# A minibinder on the helical face of a homing endonuclease

The binder covers a mostly helical surface of the DOD-type homing endonuclease domain-containing protein from Thermoprotei, where leucines and aromatic side chains lie among polar and charged neighbours. This 78-residue minibinder starts out making most of its contacts through its third helix.

Target sequence: MGEGLKSTPAVLMWLLTGSAYLLGWIIGDGGLYKLNYSGDRTEYRVVVTQKDLSIAMRCLVPLFESLCSLLNVASKVRILTGSTRVEVRVSSKRLYEHFTSLLARLPEFTEREKRLFIAGFYMAEGEKSGRRVRMWNKNKQLLELLGSWLKEFGIEKFSVYLDDKRHGVYVLEISNKYRHQFFNIIYGVENFKADD

Starting binder: MKDITEEDIEKILDEIEKEKDPEKKFKLFLKAKKWIIYAKNLTHLERAAFKMRFHILLFNAIKSSDYIKKNSDILSGL

Co-folded model of the target and the binder:
């Protein structure tokens, strides 16, 4: 990585941290798929979903295009529109392996990678009101890992608990006294307000 | 436009990240967009890296600020 003559420190830094941000979003509201078709054909998909087509076009597509440029991935970034959600998809084994490799080293993330992962994940799975800090996922172990990272940042009081028995959905909830600290650390803002 | 450097772009993107006032942050986004598009001495990879950081910052700002969301159309196209 740092051994390439055509890479500067800024290029490497934003490749890694932009990848962590997108990974958070992929894990929260997307997926990494290996699809086996008849005739021994395999497709590798990297997917993020978003409700707002305008946001997907203005933010997600350019973000993936930039990452593909940095990784020399020739595959096109596609938008597939449905009635309720938009899918942003890249079909690329190289990109798929980039993200699966990054996911495998999640416990070894740097402080910056941790912050950016949480930022992307919260965009996908976080409570949008900004009045409480809650994040939902079926993967309890993932939420526990995120809690441990937040503890490293000084957010000492949080809980992970089963929120929806019917669907097996857990929530990581941060004590409200740390709400402003959370949004400052993760997004650099004192007040977070997102509309759905 | 003066000769915009990689360091200049890093600095303005850092300012965007730290800025708390939505109107000031929006103006910084406009300036950063112009610099990333028109800076003559960026490599292909440097421009891609700055576009990536720009869009992360923009998306976070859209989701955290009604002002930026409402005014964000002019920030697209990078």
């Amino acid at each position: 990585m740092g051994e390439g003559l055509k890479s500067t420190p800024a290029v490497l830094m934003w490749l890694l941290t932009g990848s962590a941000y997108l990974l958070g979003w992929i894990i929260g509201d997307g997926g990494l798929y290996k699809l086996n078709y008849s005739g021994d054909r395999t497709e590798y998909r990297v997917v993020v979903t978003q409700k707002d087509l305008s946001i997907a076009m203005r933010c997600l597509v350019p973000l993936f295009e930039s990452l593909c440029s940095l990784l020399n991935v020739a595959s096109k970034v596609r938008i597939l529109t449905g009635s309720t959600r938009v899918e942003v998809r890249v079909s690329s084994k190289r990109l798929y392996e980039h993200f699966t490799s990054l996911l495998a080293r999640l416990p070894e993330f740097t402080e910056r990678e941790k912050r950016l992962f949480i930022a992307g994940f919260y965009m996908a799975e976080g409570e949008k009101s900004g009045r409480r800090v809650r994040m939902w996922n079926k993967n309890k172990q993932l939420l526990e890992l995120l809690g441990s990272w937040l503890k490293e940042f000084g957010i000492e009081k949080f809980s992970v608990y089963l929120d929806d028995k019917r669907h097996g959905v857990y929530v990581l909830e941060i004590s409200n006294k740390y709400r402003h600290q959370f949004f400052n650390i993760i997004y650099g803002v004192e007040n977070f307000k997102a509309d759905d | 436009m003066k000769d915009i450097t990689e360091e200049d772009i890093e600095k303005i993107l850092d300012e965007i990240e730290k800025e708390k006032d939505p109107e000031k942050k929006f103006k910084l986004f406009l300036k950063a967009k112009k610099w990333i598009i028109y800076a003559k001495n960026l490599t292909h990879l440097e421009r891609a890296a700055f576009k990536m950081r720009f869009h992360i910052l923009l998306f976070n700002a859209i989701k955290s600020s009604d002002y930026i969301k409402k005014n964000s159309d002019i920030l697209s196209g990078l």

All structures and binding outcomes here are computed, and none is measured. Each design changes the template, meaning the best binder so far.

## Helix 3 and its flanks

Q: Is the M52→N + I56→M + S64→R design predicted to bind less well than the starting template?

A: Yes, far less well. In the template, M52 and I56 nestle against the target's L63, L67, L70 and Y21, while S64 meets target F192. The new design cannot be placed reliably. A polar asparagine among leucines is a plausible cause, but no change is tested alone.

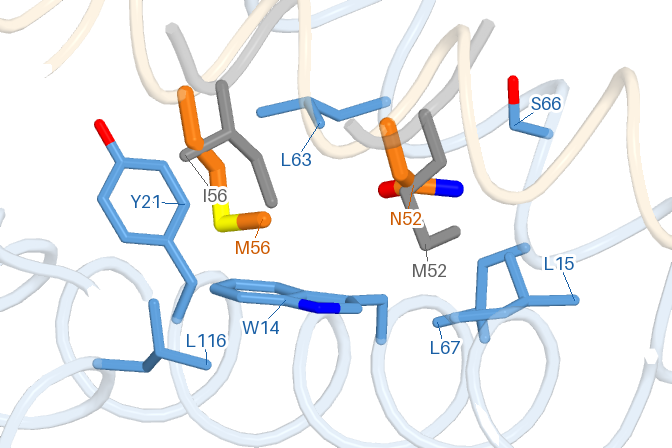
M52→N and I56→M near target Y21, L63 and L67, with old side chains gray, new ones orange and target residues blue. Here and below, any dashes link polar atoms that lie close in one sampled model; some don't hold up in repeat predictions, and the text doesn't count them.

Q: Is R53→G a gain, a loss or neutral for predicted binding?

A: A gain, and it becomes the template. Arginine lies against target W14, which glycine only grazes. Removing it may make room for binder helix 1, whose L13 now reaches that tryptophan while E10 and E17 meet target A10 and R112.

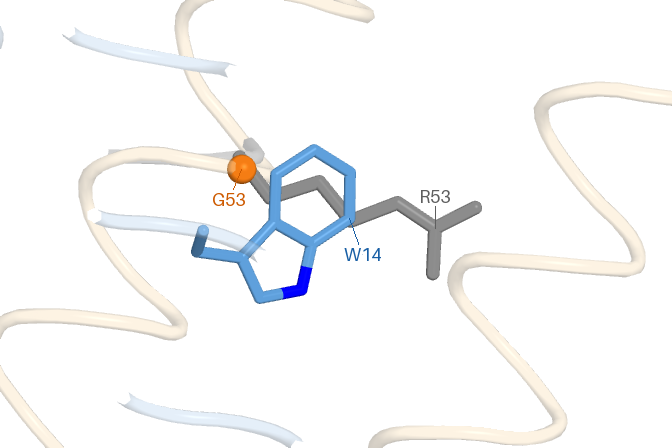
R53→G beside target W14.

Q: True or false: D73→H alters predicted binding very little.

A: True, so the template stays. A salt bridge to target R58 gives way to a faint contact, suggesting that this charge pair contributes little.

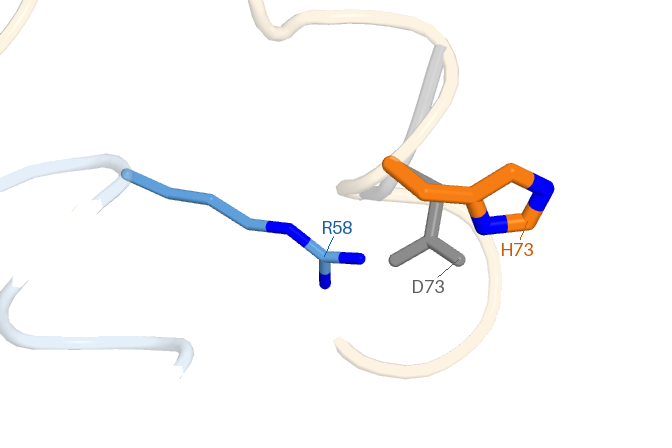
D73→H beside target R58.

Q: Is L13→H expected to weaken binding?

A: Yes, so leucine stays. Both side chains touch target W14, but the more polar histidine probably suits its ring less well. The binder's E10 and E17 also lose their contacts, although E6 picks up target A10.

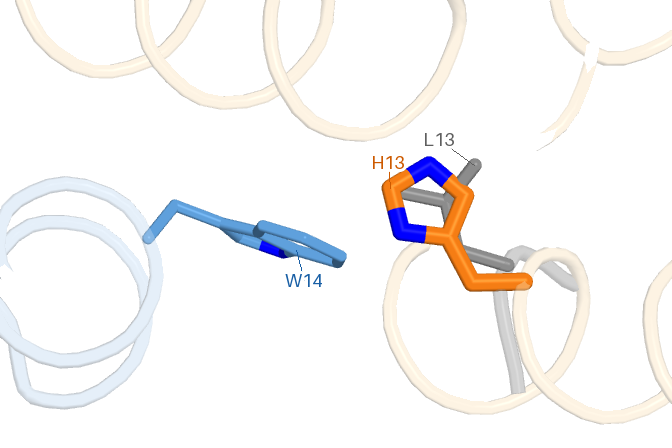
L13→H beside target W14.

## The ends of helix 3 and the tail beyond

Q: How should L45→K + N60→H + S76→D be labelled for predicted binding: gain, loss or neutral?

A: Gain, and all three carry forward. K45 keeps target L70 and adds V11. H60 keeps target Y187, reaches M123 and hydrogen-bonds to Y21. D76 turns a simple contact with target R58 into a salt bridge. Each could help, and their shares cannot be separated.

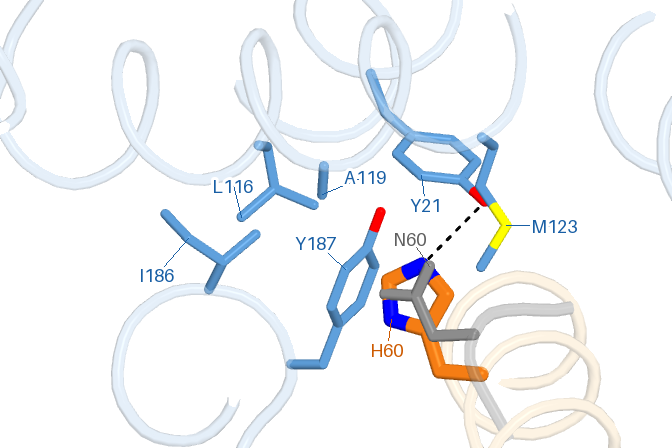
N60→H among target Y21, M123 and Y187.

Q: True or false: H44→R + S64→Q makes little difference to modelled binding.

A: True, and neither is kept. R44 hydrogen-bonds to target S69, as histidine does, and also to N72. Q64 stays against target V189. The binder's K63 lets go of target F192 and K193, perhaps offsetting the added bonds.

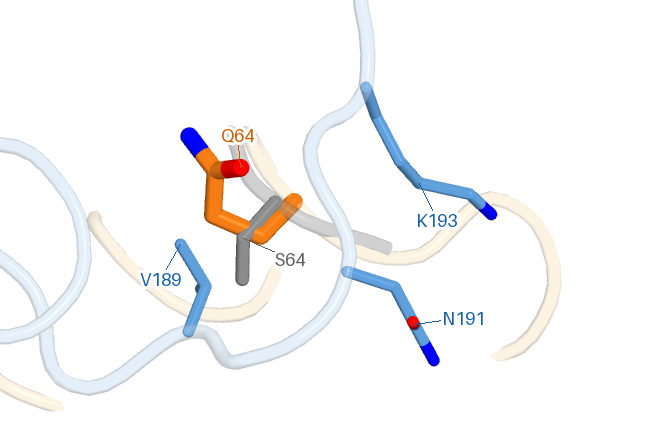
S64→Q near target V189, N191 and K193.

Q: Does F59→P + H60→N + K63→Y lower predicted binding?

A: Yes, and it is set aside. Proline gives up phenylalanine's contacts with target W25, I55, C59 and M123. N60 lacks the hydrogen bond to target Y21, and Y63 finds no lasting partner where lysine holds target F192, K193 and D195. Proline may also distort the helix, though blame cannot be assigned singly.

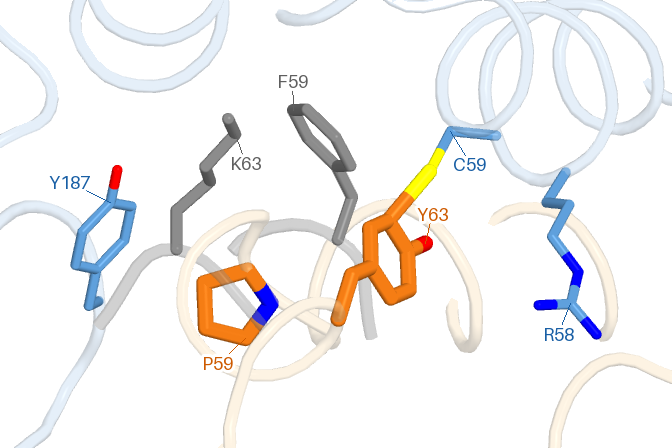
K63→Y and F59→P near target R58, C59 and Y187, with the old binder laid onto the new pose.

Q: Gain, loss or neutral: what is predicted for F59→A + S72→A?

A: Gain, and both enter the template. A59 retains only target C59, and A72 touches target R58 without serine's hydrogen bonds. The binder's H55 and L58 now reach target C59 too, so less bulk may let the helix settle. The previous loss therefore probably reflects more than the missing ring.

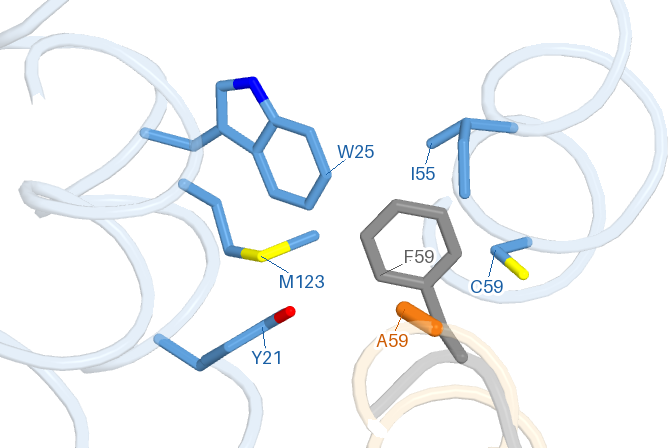
F59→A among target W25, I55, C59 and M123.

Q: True or false: S64→Q alone leaves predicted binding much as it is.

A: True, so serine stays. Glutamine exchanges target V189 for Y187 and a backbone hydrogen bond to A194, apparently an even trade.

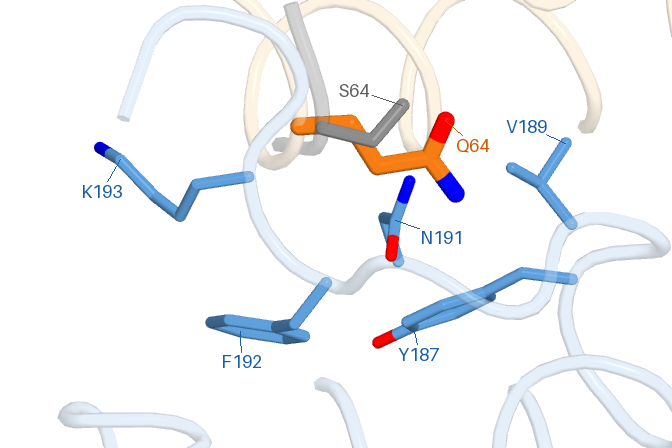
S64→Q near target Y187, V189 and F192.

Q: Is the I62→M design predicted to bind less well than the template?

A: No, about as well, and it is not adopted. The longer methionine keeps target I55 and adds S54, while the binder's A72 and D76 sit less snugly against target R58.

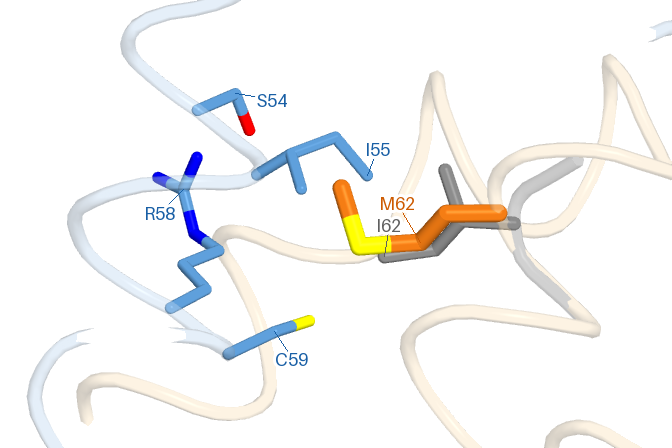
I62→M beside target S54 and I55.

## Across the footprint

Q: Is K20→A + I62→M + D73→H a predicted gain, loss or neutral?

A: Neutral, leaving the template unchanged. A20 drops lysine's hydrogen bond to the backbone of target G188, M62 again adds target S54, and position 73 still only brushes target R58. The lost bond appears dispensable.

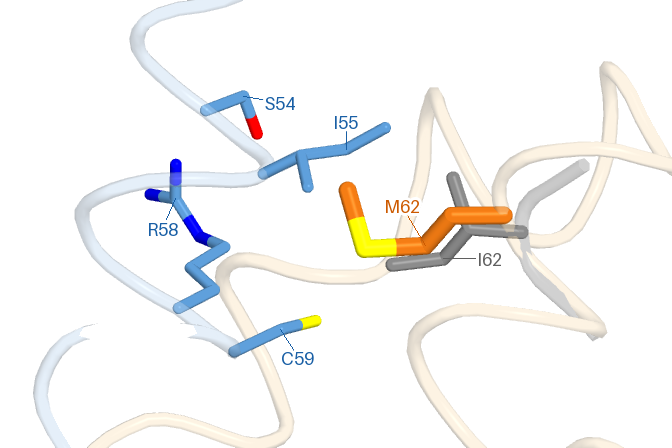
I62→M near target S54, I55 and R58.

Q: True or false: on this template, D73→H alone hardly affects computed binding.

A: True, and aspartate remains. Both side chains merely skim target R58, so there seems little to lose.

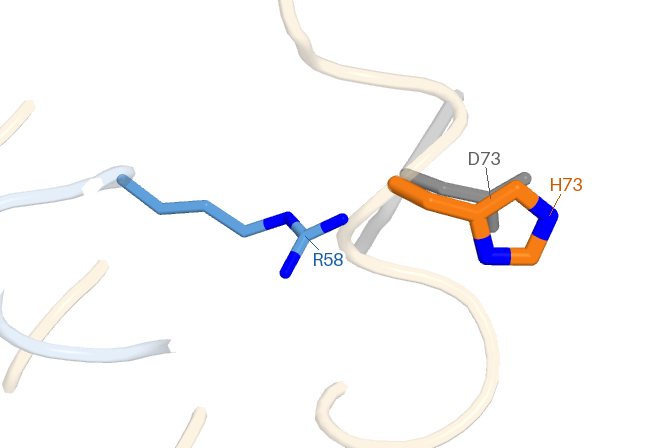
D73→H next to target R58.

Q: Should E10→Q be expected to reduce binding?

A: No, predicted binding holds level, and the template stands. Glutamate lightly touches target A10, M13 and W14. Glutamine hydrogen-bonds to that tryptophan without evident benefit, perhaps because water can supply similar bonds.

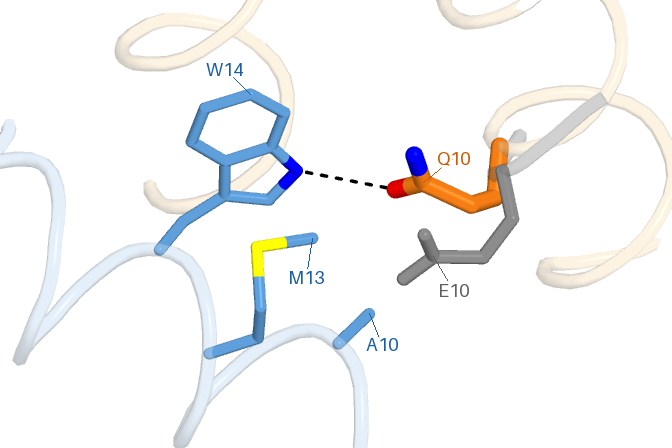
E10→Q near target A10, M13 and W14.

Q: Which label fits the modelled binding of E6→K + M52→F + D73→H: gain, loss or neutral?

A: Loss, a large one, and nothing is kept. K6 loses glutamate's hydrogen bond to the backbone of target A10. F52 keeps methionine's partners and adds target W14 and L22, but the binder's K45, A48 and H55 lose contacts, as though the rigid ring props the helix away. Since D73→H is neutral alone, suspicion falls on the other two changes.

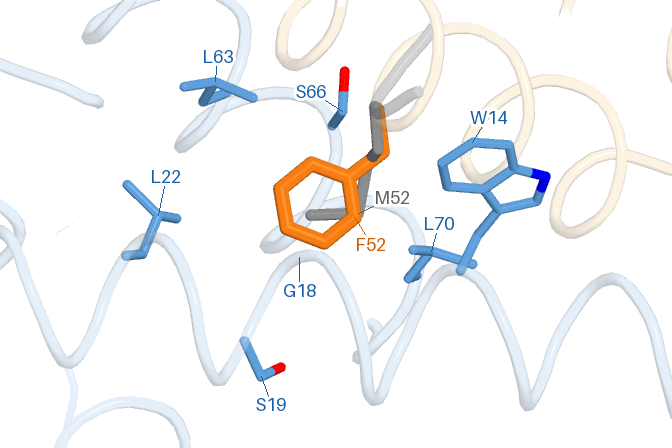
M52→F among target W14, G18, L22 and L63.

## The rim of the interface

Q: True or false: K69→Y has little effect on predicted binding.

A: True, so lysine stays. It has no stable target partner, and tyrosine only grazes target D52 and K193.

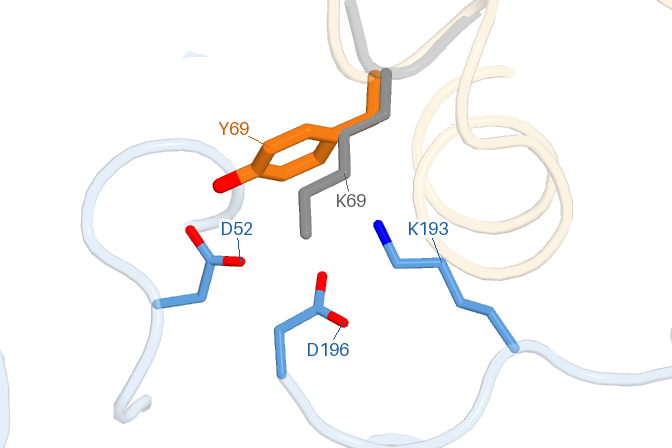
K69→Y near target D52, K193 and D196.

Q: Is K69→R predicted to bind less well than the template?

A: No, just about as well, and it is not retained. Arginine preserves the positive charge and, like lysine, makes no lasting contact.

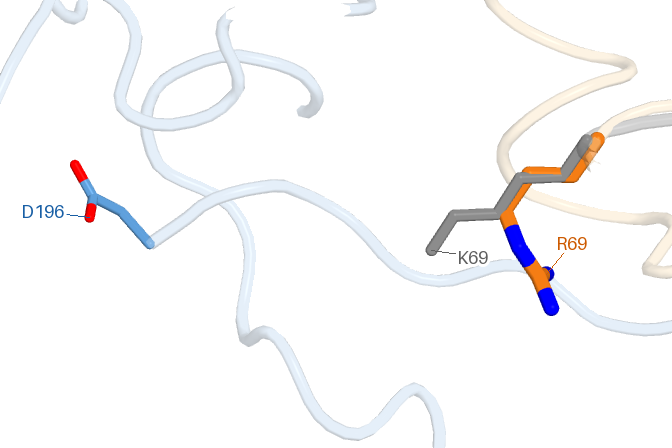
K69→R near target D196.

Q: Does K63→A + S64→Q count as a gain, a loss or neutral in predicted binding?

A: Neutral, so the template holds. Like lysine, A63 touches target M123 and F192 and bonds through its backbone to K193, suggesting that the long side chain is unnecessary. Q64 shifts from target V189 to F192 and A194.

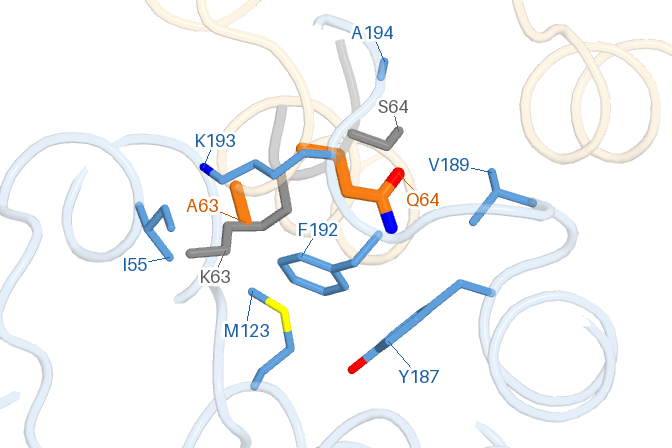
K63→A and S64→Q near target M123, F192, K193 and A194.

Q: True or false: K45→N barely shifts predicted binding.

A: True, and it is not carried forward. Both side chains rest against target V11 and L70, so positive charge seems unimportant here.

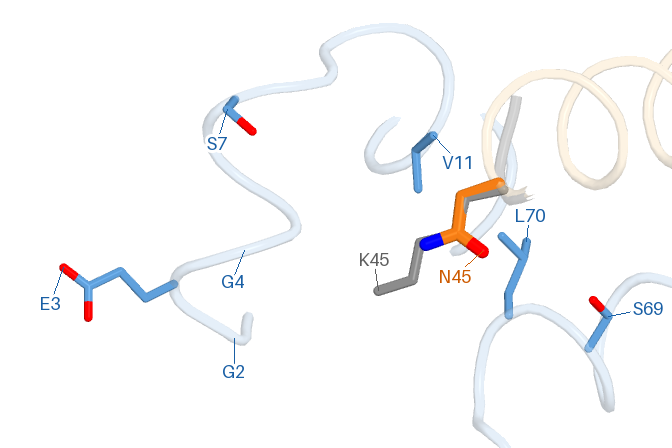
K45→N near target V11 and L70.

## The whole interface

The best design carries L45→K + R53→G + F59→A + N60→H + S72→A + S76→D and is predicted to bind far better than the start.

Its sequence: MKDITEEDIEKILDEIEKEKDPEKKFKLFLKAKKWIIYAKNLTHKERAAFKMGFHILLAHAIKSSDYIKKNADILDGL

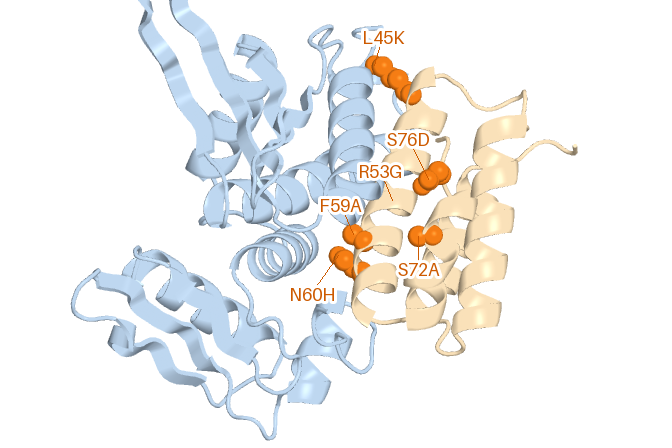
The final complex, with the target pale blue, the binder pale orange and side chains that differ from the start as orange spheres.

The predictions favor a binder whose third helix lies close against the target's hydrophobic face. Its nonpolar M52 and I56 meet the target's leucines and Y21, and glycine at 53 accompanies a leucine at 13 that covers target W14. Alanine at binder position 59, histidine at 60 bonding to target Y21, and aspartate at 76 pairing with target R58 also appear favored, though each arrives with other changes.

Binder positions 10, 20, 44, 45, 62, 69 and 73 tolerate the replacements tried, as do 63 with alanine and 64 with glutamine. Extra contacts at these sites bring no clear benefit. The predictions argue against histidine at 13 and, less certainly because they come in groups, against asparagine or phenylalanine at 52, lysine at 6, and proline at 59.